# Fitting a minibinder to a putative quinol monooxygenase

The target, a putative quinol monooxygenase from Sphingomonadales: MAALGKIMEEEHPHYGLIGQIIAQPGQRAALAAILTESRARMPGNFVYLVGEDTANPDALWVVELWADRQAHAASLDLPQVAAAIDRGRPLIAGFGTRAEFTPVIDAPA

The starting design, a 70-residue helical minibinder: SLADRLVDRAQRIVREVLESDDAEDIDKEIVLWLLESYLAGLPDKESPAYRIIDRLYRRIRRRLRRRRRR

A model of the two together, with the target as the first chain:
């Protein structure tokens, strides 16, 4: 059925981004907790991964996969995301790399 | 519509930063990060929503460059 076919086509992400956030000294774990707690239940999100950089003790990596650019933009308007940004603000020292990409879906051999 | 909500949000967050005497460079950087994401989510760069948010983005970016010169 056409509706089911459209749903199946939206099973995979079409938009990805990776960014680096630099925490204030000693605040990386607290910032990571805020970032991960606030991102549950985001429509269109496939992956939201927060990683601690192995070399820089203040750096966090955020890797995100979304259905599309619109789903990602809409998530930043969610009340819980806005609240998390407000709570995290004093813990942020800066931003590093930001890159966007189109996920490559693994095709059958 | 998503476009209407993003315009309203962008106007609100920019107003908060520009009207705050205590706004720091990191506050402006966070706003720029959000506005970049909003713009990425608006496919029609000629739309009124895109043009409004892009103007706000450039205004904040300009303010950040001036402060960094000092």
């Amino acid at each position: 059925m056409a509706a089911l076919g459209k749903i199946m086509e939206e099973e995979h992400p079409h938009y990805g981004l990776i960014g680096q956030i630099i925490a204030q000294p000693g605040q990386r774990a607290a910032l990571a907790a805020i970032l991960t707690e606030s991102r549950a239940r985001m429509p269109g999100n496939f992956v939201y991964l927060v990683g601690e950089d192995t070399a820089n003790p203040d750096a966090l990596w955020v890797v995100e996969l979304w259905a599309d650019r619109q789903a990602h933009a809409a998530s930043l308007d969610l009340p819980q995301v806005a609240a998390a940004i407000d709570r995290g603000r004093p813990l942020i020292a800066g931003f590093g790399t930001r890159a966007e990409f189109t996920p490559v879906i693994d095709a059958p051999a | 519509s998503l476009a209407d909500r993003l315009v309203d949000r962008a106007q609100r967050i920019v107003r908060e930063v520009l009207e705050s005497d205590d706004a720091e460079d990191i506050d402006k950087e966070i706003v720029l990060w959000l506005l970049e994401s909003y713009l990425a989510g608006l496919p029609d760069k000629e739309s009124p929503a895109y043009r409004i948010i892009d103007r706000l983005y450039r205004r904040i970016r300009r303010r950040l460059r001036r402060r960094r010169r000092r």

The site combined a helical stretch of the target, from R69 to R89, with the loop residue I92 and strand residues including F95 and R98. The binder's second helix made most of the contacts, laying hydrophobic side chains against the target's L76, I85, I92 and F95 and forming salt bridges with its R89 and R98. The first helix reached the target's Q70, A74 and D77.

All structures and binding outcomes here are predictions from modeled interfaces, not measurements. A script chose the mutations, and each trial was built on and compared with the running best, initially the starting design.

## Along the second helix

The first trial paired I26→M with W33→D, and it greatly impaired predicted binding. The binder's I26 had rested against the target's I92 and F95, and W33 against F95 and R98. The variant could not be placed reliably, so its contacts were unknown. Aspartate might seem a good partner for arginine, but it offers F95 little hydrophobic surface. That was a plausible cost, though the trial could not separate the two mutations.

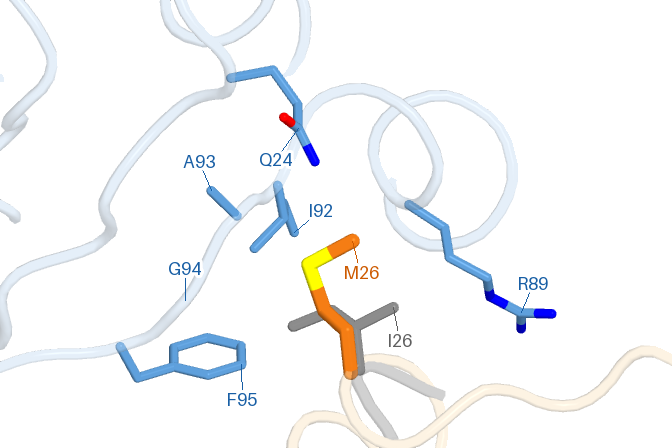
I26→M overlaid on the earlier pose near the target's R89, I92 and F95, with the old side chain gray, the new one orange and target residues blue. These views use one predicted model apiece and draw its polar contacts as dashes; the text follows the consensus of the predictions, so the two can differ.

With G41→R applied, binding was predicted to be sharply reduced. The binder's G41 had only grazed the target's R69, Q70 and A73, and the variant had no dependable docked position. Light contact at a glycine need not mean spare room. Arginine probably crowded the target's helix, while also bringing a positive charge close to R69.

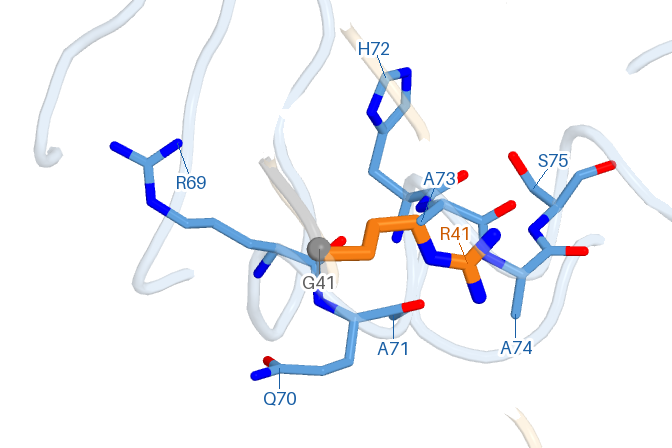
G41→R overlaid on the earlier pose, beside the target's R69, Q70 and A73.

## The edges of the site

The next trial assessed L2→Q, and in the model it underperformed the running best. On the binder's first helix, L2 had leaned against the target's Q70 and A74. Glutamine replaced that packing with a hydrogen bond to the Q70 backbone, while the binder's I26 picked up contact with the target's A93. An exposed hydrogen bond competes with water, and this one apparently did not repay the lost nonpolar contact.

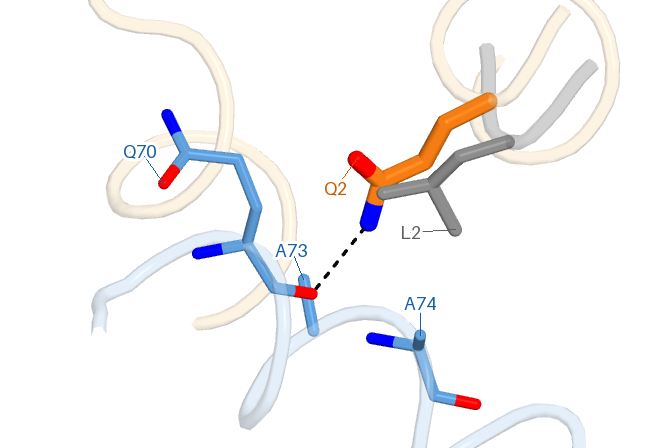
L2→Q with the target's Q70, A73 and A74.

For A40→L, the prediction was a regression from the running best. The binder's A40 had sat lightly against the target's Y15, R69 and E100. With leucine there, the backbones of binder residues 40 and 33 gained hydrogen bonds to the target's R69 and R98 respectively, but the binder's L34 lost its contact with the target's L76. The larger side chain may have nudged the helix out of a better fit.

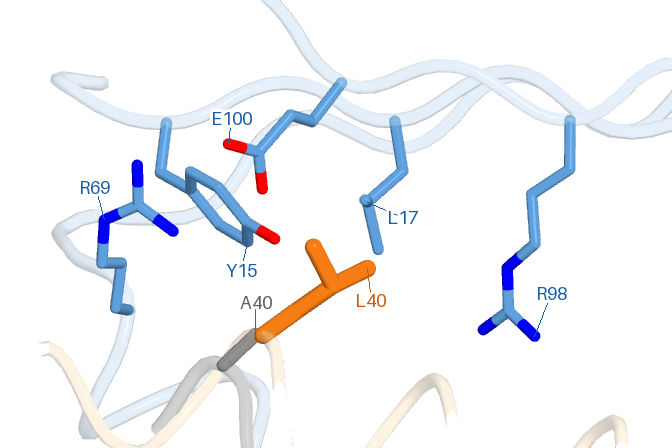
A40→L among the target's Y15, R69, R98 and E100.

## Facing L76, F95 and R98

The L34→S variant's predicted affinity was lower than that of the running best. The binder's L34 had nestled against the target's L76 and I85, and with serine the model could not settle on a placement. A small polar side chain would be expected to leave that greasy patch poorly covered.

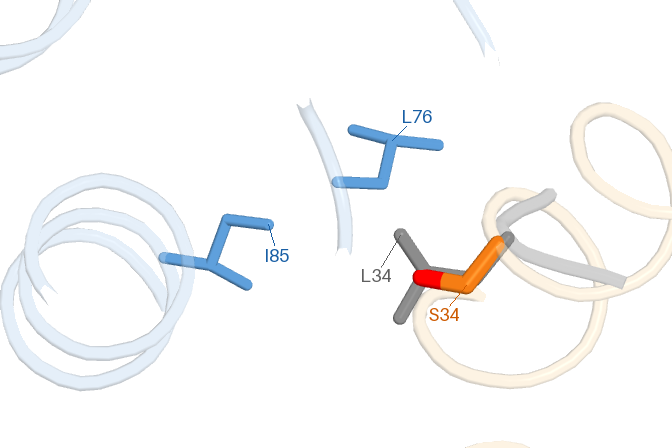
L34→S opposite the target's L76 and I85.

Another trial combined I26→R with E29→I, which impaired modeled binding. Both binder residues had touched the target's F95, with I26 also reaching I92, and the new arrangement was too uncertain to read. Arginine at 26 would put a charge on a hydrophobic patch near the target's R89, a likely liability, but neither mutation was tested alone.

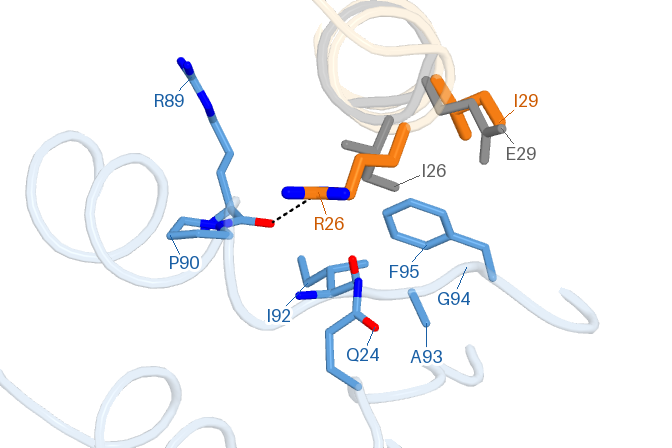
I26→R and E29→I near the target's R89, I92 and F95.

With S37→R and G41→F applied together, expected binding fell steeply. The binder's S37 had hydrogen-bonded to the target's R98, and G41 had lain close to its R69, Q70 and A73. No trustworthy complex emerged. Both mutations added bulk along one face of the helix, and either could have held it away from the target. Arginine might also have been repelled by R98.

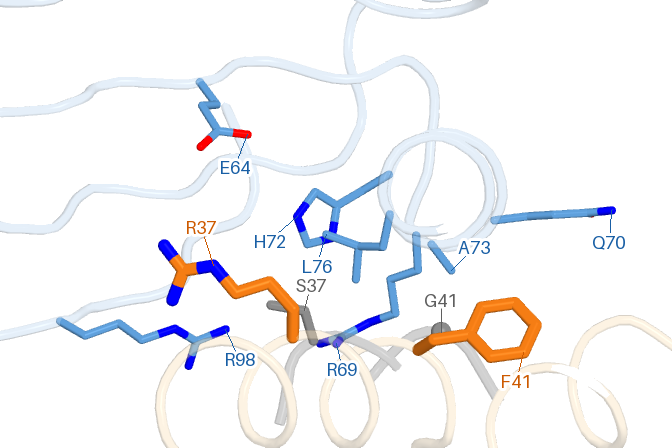
S37→R and G41→F with the target's R69, H72, A73, L76 and R98.

When W33→M was assessed, the binder was predicted to outperform the running best. Methionine lay against the target's F95 and R98, just as tryptophan had, so the contact partners alone did not explain the gain. A slimmer, flexible side chain may have fitted between the aromatic ring and the arginine's nonpolar stem more easily. W33→M was carried forward.

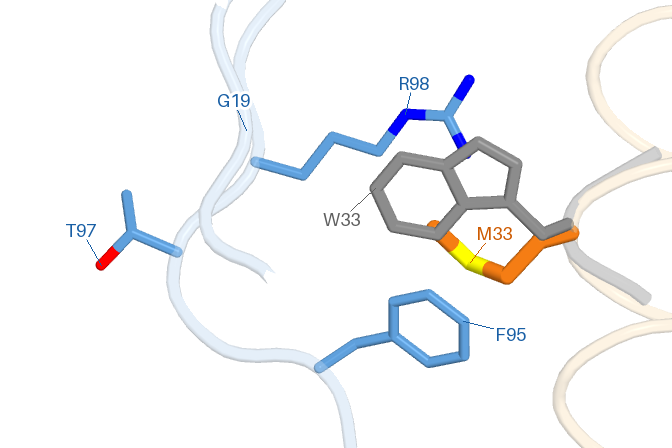
W33→M beside the target's F95 and R98.

## Opposite the helix from R69 to L76

S37→N came out as a large predicted regression. In the new running best, the binder's S37 no longer hydrogen-bonded to the target's R98, and merely brushed it along with H72, A73 and L76. The asparagine variant had no reliable placement. Since both this neutral residue and the earlier arginine appeared in poor designs, limited space seemed a better explanation than charge.

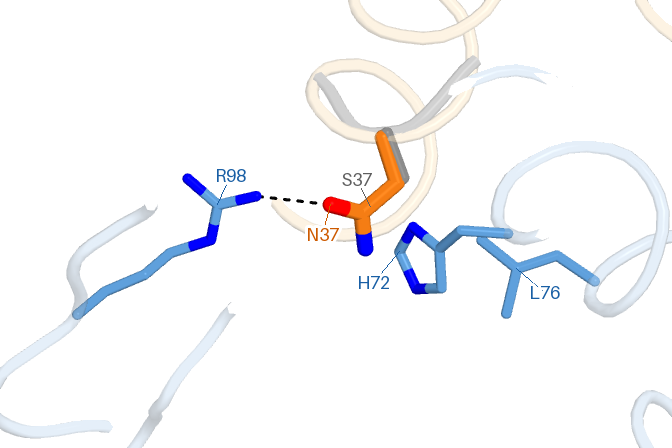
S37→N near the target's H72, L76 and R98.

The G41→Y variant's computed affinity was far lower than that of the running best. The binder's glycine had again been skimming the target's R69, Q70 and A73, and tyrosine left the docking uncertain. Arginine and tyrosine had now each fared badly here as single mutations, which pointed to their shared bulk as the problem.

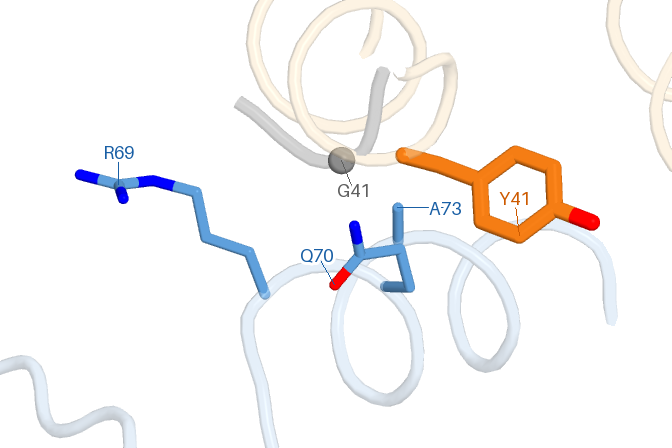
G41→Y facing the target's R69, Q70 and A73.

The following trial joined L34→I with S37→G, and it greatly improved predicted binding. Binder residue 34, which in the running best had rested on the target's L76, now met I85 instead. G37 stayed in light contact with the target's H72, A73 and L76, but no longer with R98. Elsewhere, the binder's E24 gained a salt bridge to the target's R89, and its Y38 a hydrogen bond to the L76 backbone.

Removing the serine side chain may have let the helix settle closer, in keeping with the results for larger residues at 37. Isoleucine's branched shape may also have suited I85. Neither mutation could be credited alone, and both were carried forward.

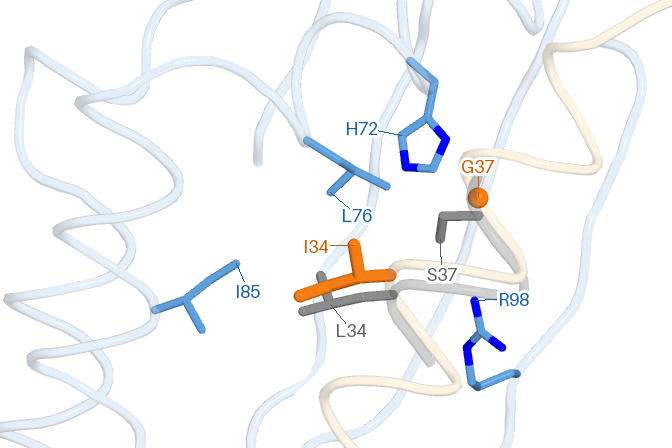
L34→I and S37→G with the target's H72, L76, I85 and R98.

## The first and third helices

With D54→E applied, predicted binding was essentially maintained. This position on the binder's third helix had no lasting contact with the target before or after, and the mutation preserved its charge. The binder's R9 gained a contact with the target's D77 without evident benefit, and D54 stayed.

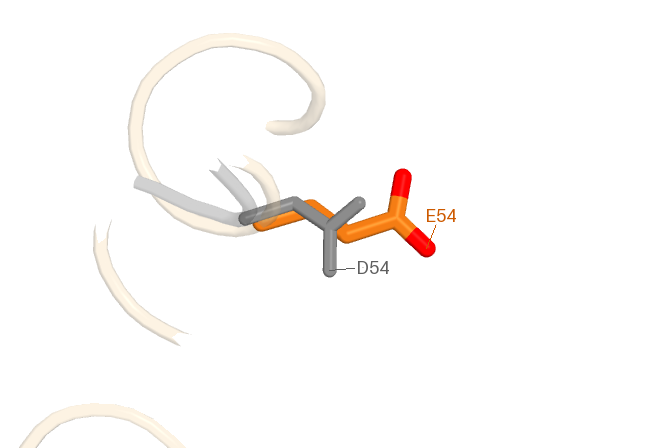
D54→E, with no target residue close enough to be drawn.

Assessed next, V14→A performed much like the running best in the model. Neither valine nor alanine at this position on the binder's first helix touched the target consistently, which probably explained the indifference. V14 was kept.

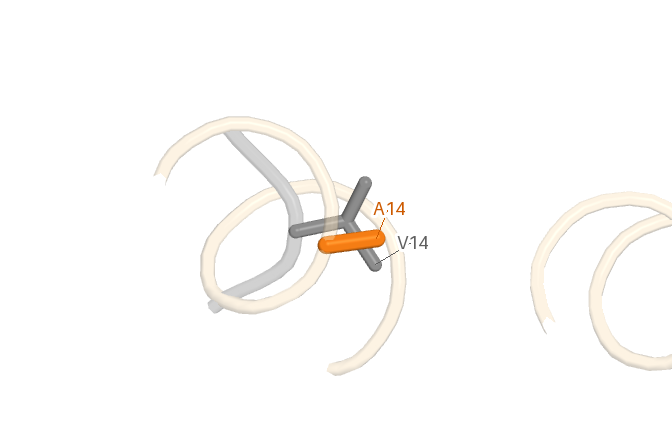
V14→A, with no target residue within drawing range.

## Around R89, R69 and L76

D27→L together with A40→L registered as a major predicted regression. The binder's D27 had formed a salt bridge with the target's R89, and A40 had just reached its Y15, R69 and E100. The variant could not be positioned with confidence. Leucine cannot pair with a charge, so losing the bridge probably hurt. However, A40→L had already been unfavorable in the starting design, leaving the share due to D27→L unknown.

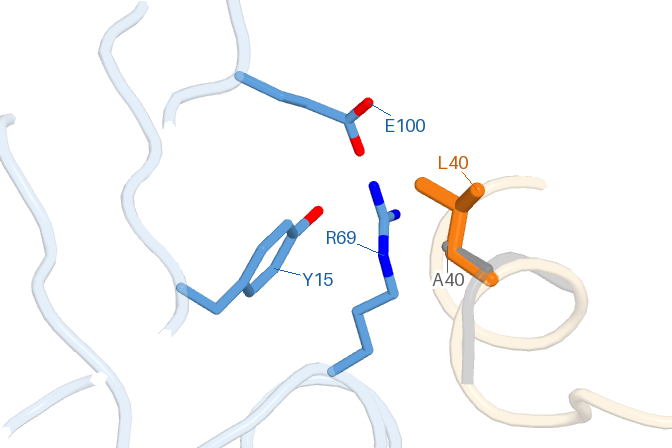
A40→L overlaid on the earlier pose, near the target's Y15, R69 and E100.

The Y38→F variant's predicted affinity was about the same as that of the running best. The binder's Y38 had both pressed against the target's L76 and hydrogen-bonded to its backbone. Phenylalanine kept the packing and gave up the bond, suggesting that the hydroxyl added little. Y38 remained in place.

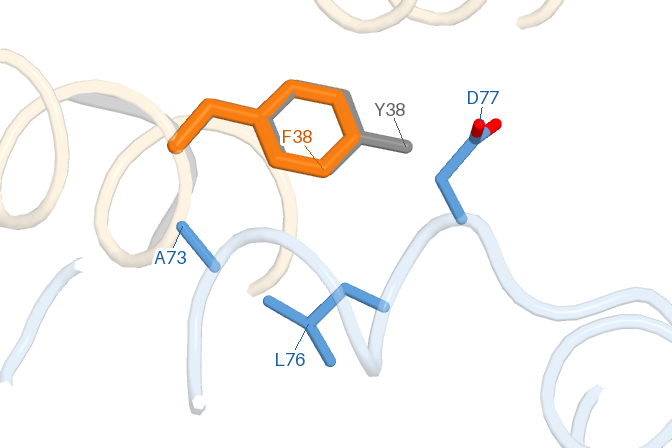
Y38→F beside the target's A73, L76 and D77.

Y38→S was also tried, and it severely impaired modeled binding. Serine lost the hydrogen bond and made only glancing contact with the target's A73 and L76. A new hydrogen bond from the binder's R9 to the L76 backbone did not compensate. Read alongside phenylalanine, this suggested that the ring's coverage of L76 was what mattered.

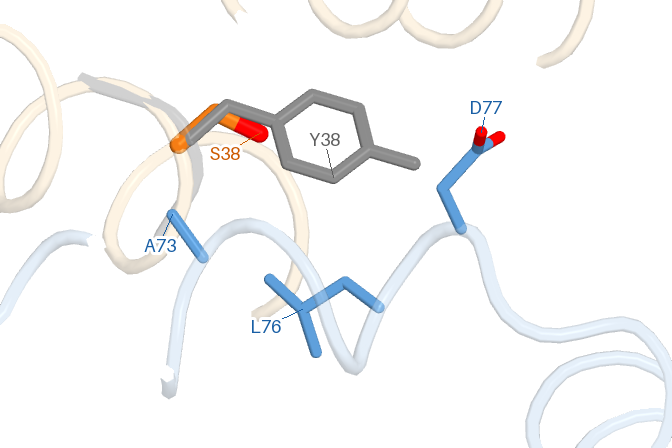
Y38→S beside the target's A73, L76 and D77.

## What this target wants

The best design overall carried W33→M, L34→I and S37→G. It had a confidently modeled interface and was predicted to bind far better than the start.

Its sequence: SLADRLVDRAQRIVREVLESDDAEDIDKEIVLMILEGYLAGLPDKESPAYRIIDRLYRRIRRRLRRRRRR

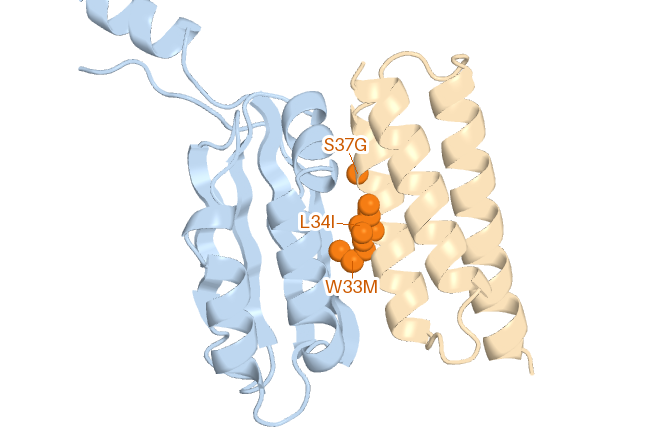
The whole final complex, with the target pale blue, the binder pale orange and side chains that differ from the start as orange spheres.

The predictions favored a hydrophobic face on the binder's second helix: I26 and I30 against the target's F95 region, methionine over tryptophan at 33, a nonpolar residue at 34 toward I85, and an aromatic ring at 38 on L76. At the edge, leucine at binder position 2 was preferred to glutamine. Salt bridges flanked this face, from the binder's E24 and D27 to the target's R89 and from the binder's R5 to the target's D77, although none was tested in isolation.

The models also favored staying small where the helix passed closest to the target, with glycine at 37 (tested alongside I34), alanine at 40 and glycine at 41. They argued against adding bulk at those positions, and against trading hydrophobic contacts for polar side chains, even when a new hydrogen bond appeared.